# Reading a nanobody interface one step at a time

The surface covered by this nanobody was a patch of strands and loops on a translation elongation factor-like protein from the Parcubacteria group, mixing hydrophobic, aromatic and polar side chains. The sequence used may represent just one domain.

Target: MKPIGKVTHYYGKLGVAIIKLQDELKLGDRIRIEKGERVFDQEVASLHKNYQPIERAGAGDEVGVKVAEKTQEGAIVVLLGEGE

Starting nanobody: QVQLQESGGGLVQAGGSLRLSCAASGNIGDIYLSGWYRQAPGKERELVAGIDFEGSTKYADSVKGRFTISRDNAKNTVYLQMNSLKPEDTAVYYCAVLTFDGGRSLKQYQYWGQGTQVTVSS

A model of the two together, with the target as the first chain:
């Protein structure tokens, strides 16, 4: 499991998390989002940057992802990779 | 499903102003981002201005200080006020929105208008 970013904002009405990335994220990746005891896993089925849908993003990007459960600023995003 | 209708394009002299409108209809409750894009002949489509659900805005560097995006939530309409127009602003302008299928889907969808021509003569 590899940390790839941090949630910087959460739009609760839409269920969208803004994530500042420190590594690559792609549509179809599996991720874990965690802060304290709140932890959940999901597939990345949405990804956008600069008001446009995208298929991949890298370190330094700030991206939006629709998330399955509530989260908050400061949550850590972990890539659930095949090497696990 | 979201339908978008642009209006307000036309021919204007350099230094002039135009106001574009983009009225949204259909399943509009999940619109997350709205934006104006433009495509000039021989160039790629570029983001001109965007506005998110909470009202935060973003502009292309080439239009900052001249163009203003705004939204009227009661009319489900997004506007682009274009002032101090230059010949290089000549393009087809498109409205686009990014939305999620209502309910529990995690997928995102993008919808486009048909475009409106803006021509700025020198």
């Amino acid at each position: 499991m590899k940390p790839i970013g941090k949630v910087t904002h959460y739009y609760g009405k839409l269920g969208v998390a803004i994530i500042k990335l420190q590594d690559e994220l792609k549509l179809g990746d599996r991720i874990r989002i965690e802060k304290g005891e709140r932890v959940f896993d999901q597939e990345v089925a949405s990804l956008h940057k600069n008001y446009q849908p995208i298929e991949r993003a890298g370190a330094g990007d700030e991206v939006g992802v629709k998330v399955a459960e509530k989260t908050q600023e400061g949550a850590i995003v972990v890539l659930l990779g095949e090497g696990e | 499903q979201v339908q978008l209708q642009e209006s307000g394009g036309g021919l204007v002299q350099a230094g002039g102003s135009l106001r574009l409108s983009c009225a949204a209809s259909g399943n509009i409750g999940d619109i997350y981002l709205s934006g104006w894009y433009r495509q000039a002949p021989g160039k790629e489509r570029e983001l001109v201005a965007g506005i998110d659900f909470e009202g935060s805005t973003k502009y292309a560097d080439s239009v900052k200080g001249r163009f203003t995006i705004s939204r009227d939530n009661a009319k489900n309409t997004v506007y682009l006020q274009m002032n101090s127009l230059k010949p290089e602003d000549t393009a087809v302008y498109y409205c686009a929105v990014l939305t999620f299928d209502g309910g529990r889907s995690l997928k995102q969808y993008q919808y486009w208008g048909q475009g409106t021509q803006v021509t700025v003569s020198s």

Every structure and effect described here came from computation, with no experimental measurement. Numbering runs sequentially along each chain, without an antibody scheme. Each step applied replacements to the template, meaning the best design up to that point.

## The binder around the target's His48

The first step, Y32A/L33A/L98R, was predicted to be harmful, and no reliable complex emerged. The binder's Tyr32 had rested on the target's Leu14 and Val16 and hydrogen-bonded to His48. Binder residues Leu33 and Leu98 had also packed against His48, reaching the target's Tyr51 and Pro53 respectively. Stripping two side chains back while adding a charge probably disrupted this cluster, though the blame could not be divided.

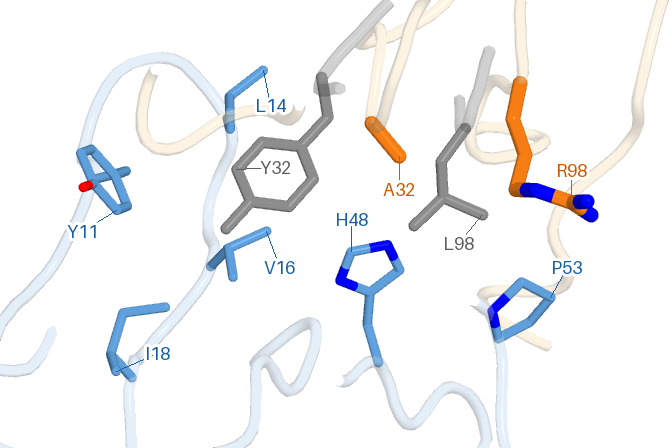
Y32A and L98R near target Leu14, Val16, His48 and Pro53, with old side chains in gray, new ones in orange and target residues in blue. The close-ups each come from a single predicted structure, whose polar contacts are dashed; the text follows the consensus of the predictions, so the two can differ.

With Y32N/L98K, the modelled interaction got weaker and the binder's placement was again uncertain. Asparagine can hydrogen-bond but lacks the ring that covered the target's Leu14 and Val16, while lysine brings a charge where leucine had met His48 and Pro53. Either could have spoiled the packing.

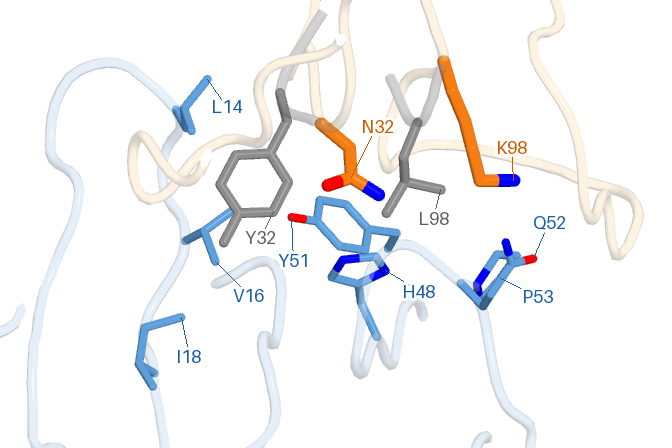
Y32N and L98K with target Leu14, Val16, His48 and Pro53.

F100L was predicted to be harmless, but brought no gain, so the template stayed. The binder's Phe100 in CDR3 had touched the target's Val16 and Lys66, whereas leucine reached only Lys66. That particular Val16 contact seemed dispensable.

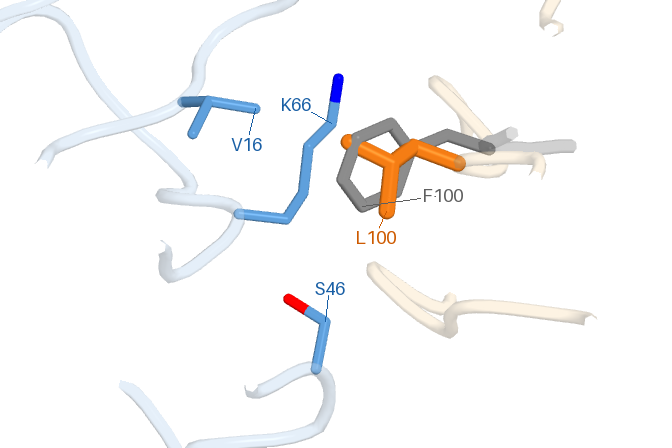
F100L with target Val16, Ser46 and Lys66.

The S34V/G50F/L98W variant was predicted to bind more weakly, without a dependable pose. In the binder, Ser34 had made no lasting contact, Gly50 had grazed the target's Tyr51, and Leu98 had sat against His48 and Pro53. All three replacements added bulk, so crowding was a plausible cause.

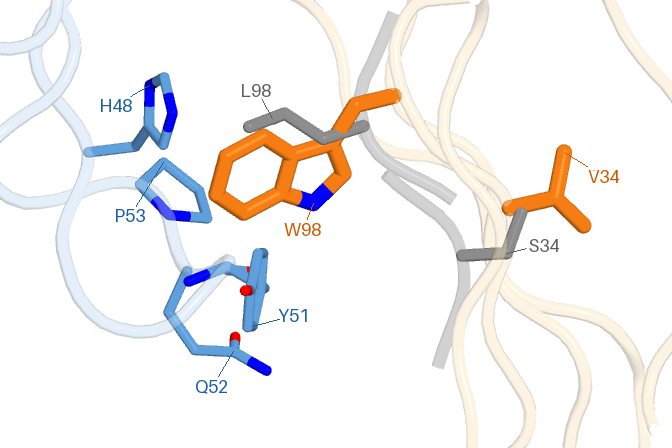
L98W and S34V near target His48, Tyr51, Gln52 and Pro53.

## CDR1 and CDR2 beside the target's Tyr51

L33Y made the modelled interaction stronger and entered the template. Leucine had touched the target's His48 and Tyr51, but the new tyrosine packed only on Tyr51, and the binder's Ser56 lost its backbone hydrogen bond to that residue. Ring-against-ring packing may have helped, but the contacts did not really explain the gain.

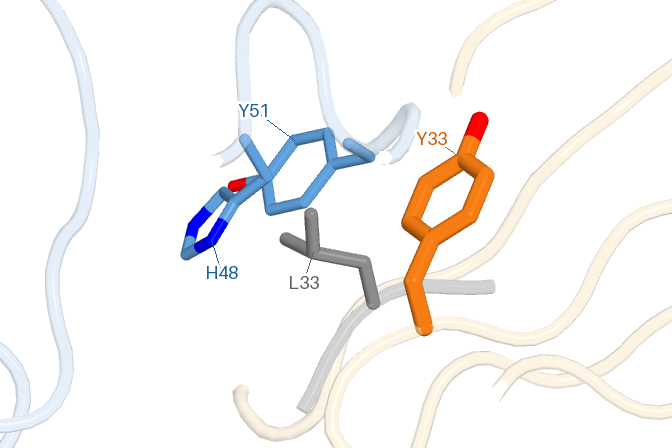
L33Y with target His48 and Tyr51.

D52W was predicted to be very harmful, leaving no credible pose. The binder's Asp52 had both packed against and hydrogen-bonded to the target's Tyr51. Tryptophan removed the carboxylate and presumably demanded more room than this spot offered.

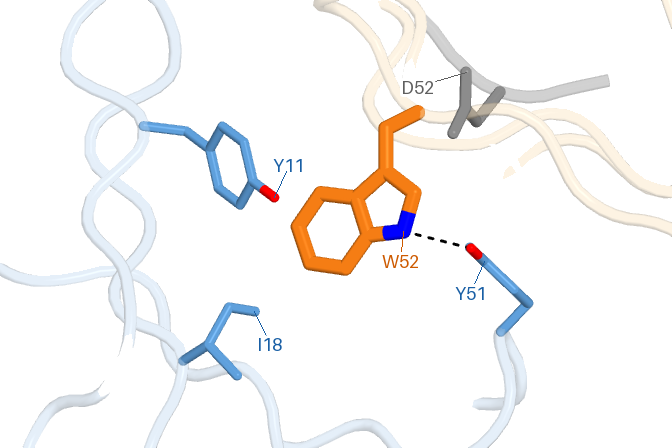
D52W with target Tyr11, Ile18 and Tyr51.

## CDR3 along the target's Ser46 and Lys66, with CDR1 and CDR2 partners

For Y32F/S105Y/L106F, the modelled interaction became much weaker and the complex could not be placed reliably. The binder's Tyr32 had hydrogen-bonded to the target's His48, which phenylalanine cannot do. In CDR3, Ser105 had brushed the target's Lys66, while Leu106 had packed on Gln42, Lys66 and Ala68 and bonded to Ser46 through its backbone. Two new rings might have displaced this stretch, but no replacement was isolated.

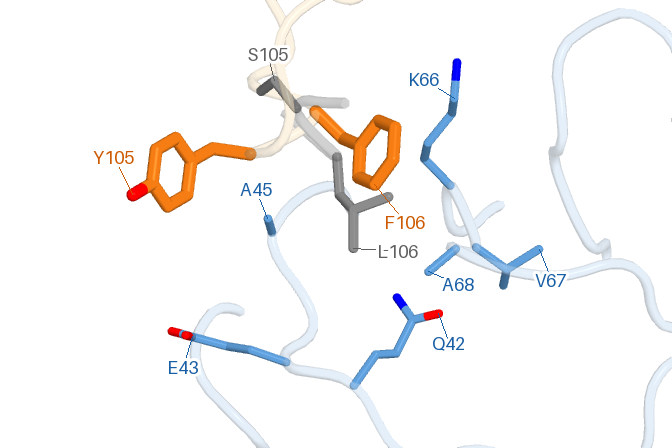
L106F and S105Y near target Gln42, Lys66, Val67 and Ala68.

Y32F/F100Y/Q108N left predicted binding about the same and was not kept. The binder's Phe32 gave up the hydrogen bond to the target's His48 and traded Tyr51 packing for Tyr11, while Tyr100 made its own bond to His48. The shorter Asn108 retained the bond to the target's Leu47 backbone but lost glutamine's bond to His48. Gains and losses may have cancelled.

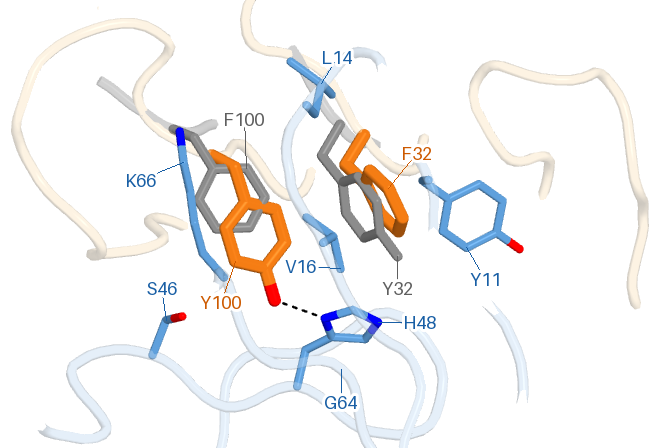
Y32F and F100Y with target Tyr11, Leu14, Val16, His48 and Lys66.

The step G29D/K58G/Q108N was predicted to be helpful, and all three replacements were carried forward. Binder position 29 had no steady contact before or after, and Gly58 only grazed the target's Tyr51. Asn108 stayed on the target's Ser46 but lacked glutamine's bonds to Leu47 and His48. Elsewhere, the binder's Glu54 gained a hydrogen bond to the target's Tyr11 and Tyr33 packed more widely, while Tyr32 lost its His48 bond. These shifts offered no clear explanation.

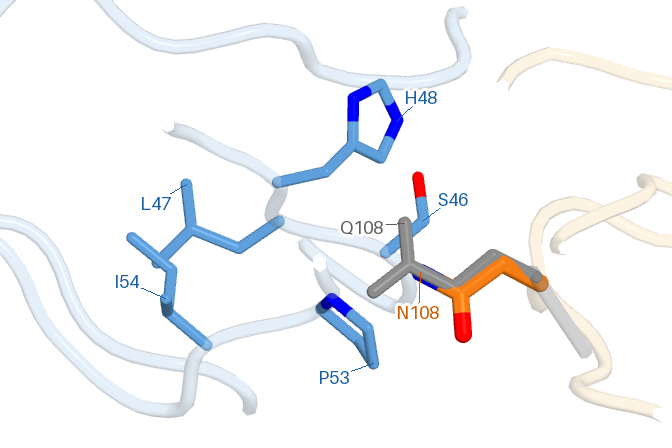
Q108N with target Ser46, Leu47 and His48.

F100Y alone gave a design predicted to bind more tightly, which became the template. Tyrosine preserved phenylalanine's packing on the target's Val16, His48 and Lys66, added Ser46, and hydrogen-bonded to His48. With the binder's positions 32 and 108 no longer bonding to that histidine, the hydroxyl plausibly supplied a missing partner.

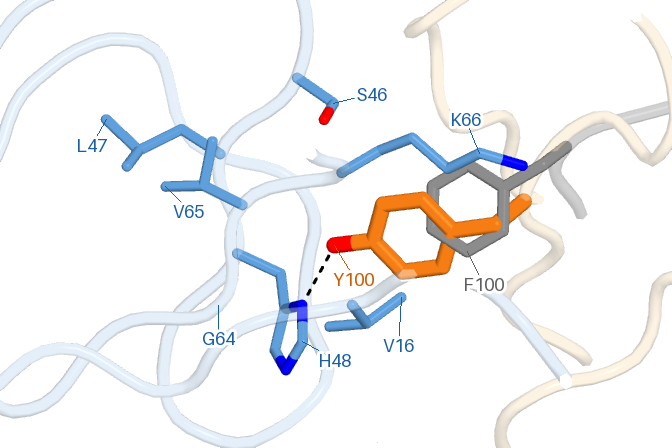
F100Y with target Val16, Ser46, His48 and Lys66.

D30S/S105D also strengthened the modelled interaction and was kept. Binder position 30 went from skimming the target's Leu14 to no steady contact, and Asp105 touched Lys66 as lightly as serine had. A negative charge near that lysine could have been favorable, but no salt bridge appeared and the two replacements were not separated.

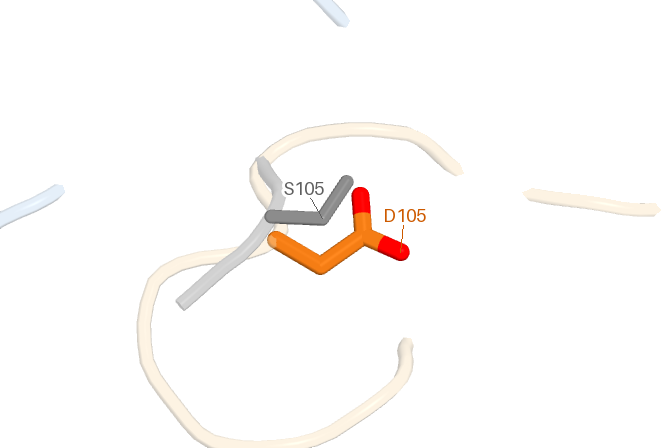
S105D, with no target residue close enough to be drawn.

## The target's Tyr11, Leu14 and Tyr51

Y32F/F53I was predicted to be harmful. The binder's Phe32 kept tyrosine's packing on the target's Tyr11, Leu14, Val16 and His48 but lost Tyr51. Ile53 still reached the target's Tyr11, yet no longer covered Leu14 as phenylalanine had. The binder's Tyr37 and Gln110 also lost hydrogen bonds to the target's Gln52. Since Y32F had already appeared in a neutral step, suspicion leaned toward the missing ring at 53.

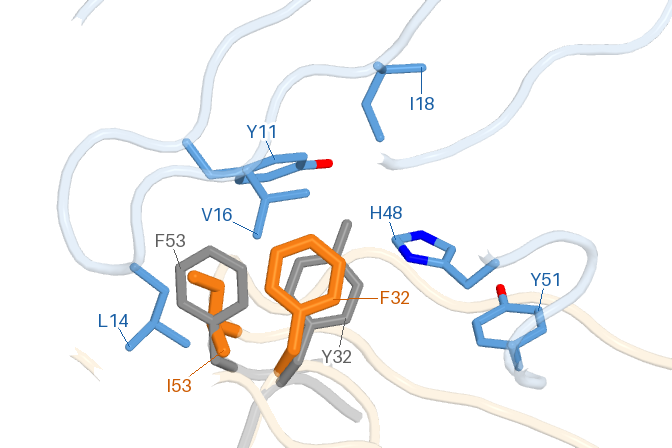
Y32F and F53I with target Tyr11, Leu14, Val16 and Tyr51.

With Y32F/Y33A/D101N, the binder was predicted to bind more tightly, and the template took all three replacements. Phe32 made the same contacts as in the previous step, Ala33 still touched the target's Tyr51, and Asn101 retained aspartate's backbone bond to Lys66. The binder's Gly58 and Asp105 gained backbone hydrogen bonds to the target's Tyr51 and Lys66 respectively, perhaps because the loops settled differently. The bonds to the target's Gln52 vanished here too, so they seemed optional, as did a ring at binder position 33.

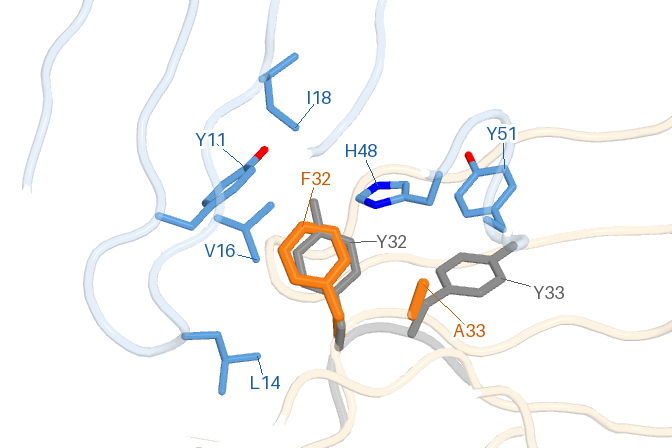
Y32F and Y33A with target Tyr11, Leu14, Val16, His48 and Tyr51.

G58V made little difference to the modelled interaction and was not adopted. Valine packed on the target's Tyr51 in place of glycine's backbone hydrogen bond, while the binder's Ser56 picked up a backbone bond to Tyr51. It looked like an even exchange.

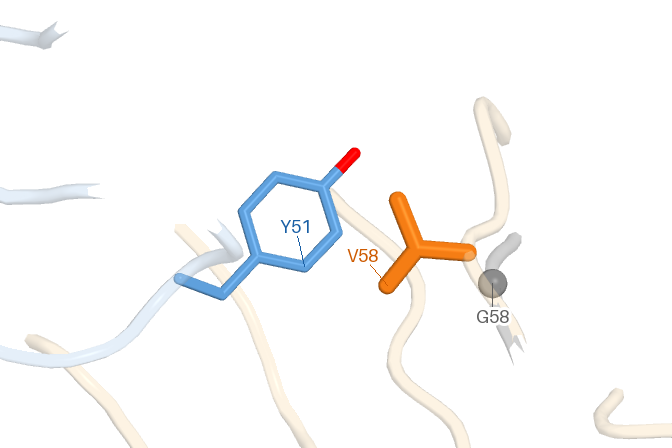
G58V with target Tyr51.

## The span from the target's Leu14 to Lys66

F32H/N101D/N108Q weakened the modelled interaction sharply. The binder's His32 hydrogen-bonded to the target's His48 but lost phenylalanine's packing on it and on Leu14. Asp101 kept the backbone bond to the target's Lys66, and Gln108 added packing on Leu47 and Pro53. A more polar ring may have suited the hydrophobic patch poorly, although the other two replacements undid parts of earlier gains and could have contributed.

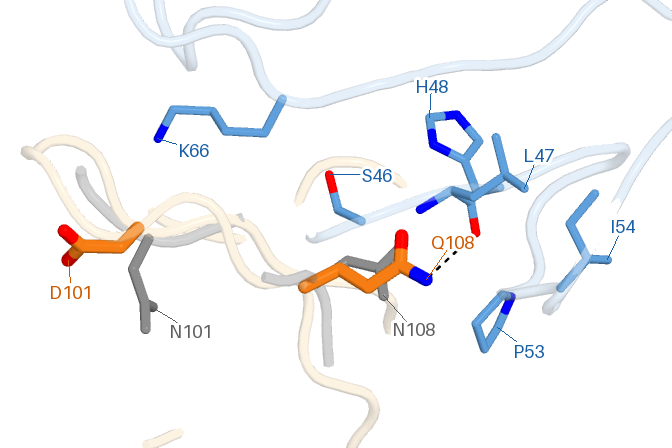
N108Q and N101D with target Ser46, Leu47, Pro53 and Lys66.

The F32W/F53Y/Y100W design was predicted to bind far more weakly. The binder's Trp32 extended to the target's Ile18 and bonded to His48, Tyr53 swapped Lys13 for Tyr11, and Trp100 hydrogen-bonded to Ser46 instead of His48. Meanwhile, the binder's Leu98 slipped off the target's Tyr51. The larger rings reached further but may have distorted the fit.

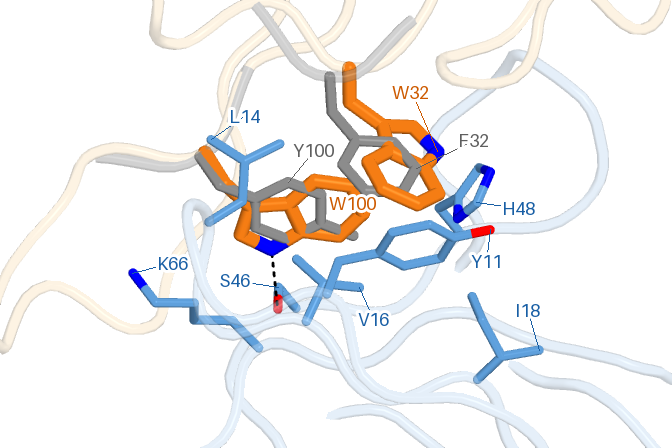
Y100W and F32W with target Val16, Ile18, Ser46, His48 and Lys66.

F32V/D52P/L98I was predicted to be strongly harmful. The binder's Val32 merely brushed the target's Leu14 and His48, abandoning Tyr11 and Val16. Pro52 still met the target's Tyr51, and Ile98 kept leucine's contacts while adding Gln52. The uncovered hydrophobic patch was the most visible loss, though proline could also have strained CDR2.

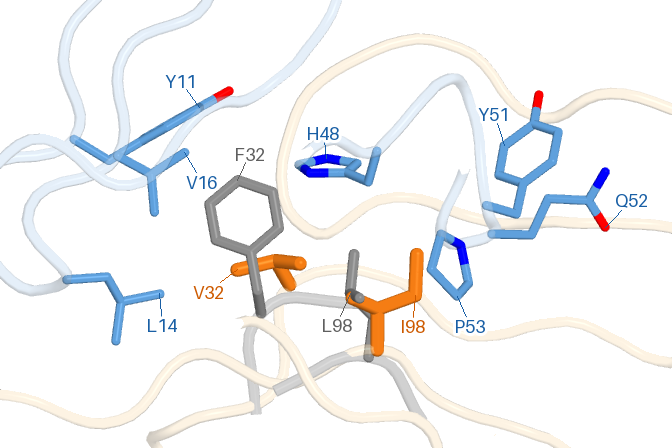
L98I and F32V with target Leu14, Val16, His48, Tyr51 and Pro53.

After D105A, the modelled interaction was much weaker. The binder's Asp105 had made a backbone hydrogen bond to the target's Lys66, whereas alanine hardly touched it. Alanine has the same backbone groups, so the aspartate side chain probably acted indirectly, through loop shape or longer-range attraction to the lysine.

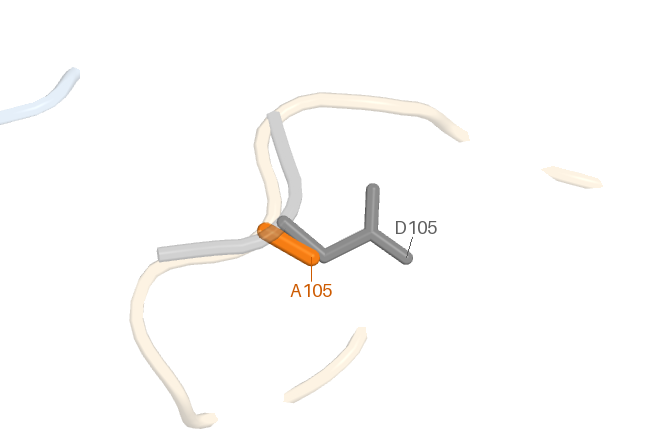
D105A, with no target residue near enough to be shown.

## What this target wants from a binder

The best design was the template formed by Y32F/Y33A/D101N. It had a confidently modelled interface and was predicted to bind far more tightly than the start, from which it differed by G29D/D30S/Y32F/L33A/K58G/F100Y/D101N/S105D/Q108N.

Final nanobody: QVQLQESGGGLVQAGGSLRLSCAASGNIDSIFASGWYRQAPGKERELVAGIDFEGSTGYADSVKGRFTISRDNAKNTVYLQMNSLKPEDTAVYYCAVLTYNGGRDLKNYQYWGQGTQVTVSS

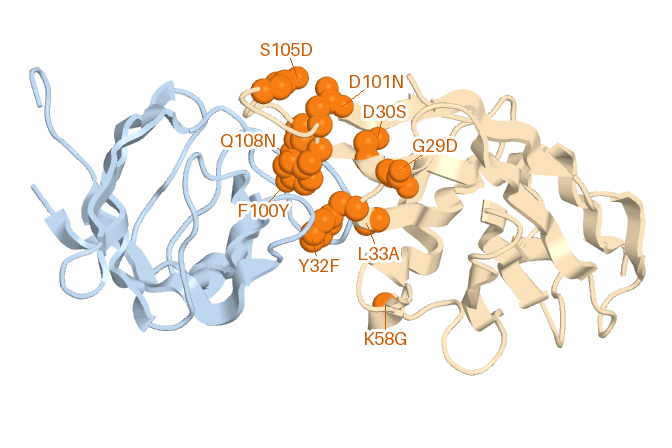
The whole final complex, with the target in pale blue, the binder in pale orange and side chains that differ from the start as orange spheres.

The predictions favored phenylalanine or tyrosine at binder position 32, covering the target's Tyr11, Leu14, Val16 and His48, with Phe53 alongside on Lys13 and Leu14. They favored leucine at binder position 98 against His48, Tyr51 and Pro53, although neither 32, 53 nor 98 was ever changed alone. Single replacements gave firmer support to the binder's Tyr100, bonding to the target's His48, and Asp105, near Lys66.

Around the target's Tyr51, the predictions favored keeping the binder's Asp52, while positions 33 and 58 accepted varied side chains. In the best model, CDR3 lay along the target through backbone bonds from Asn101 and Asp105 to Lys66 and from Leu106 to Ser46, with Asn108 bonding to the Leu47 backbone.

The clearest things to avoid were tryptophan at binder position 52 and alanine at 105. Combinations with small, more polar or oversized residues at 32, charge or bulk at 98, or rings at 105 and 106 also fared poorly. Extra contacts did not by themselves mean tighter predicted binding.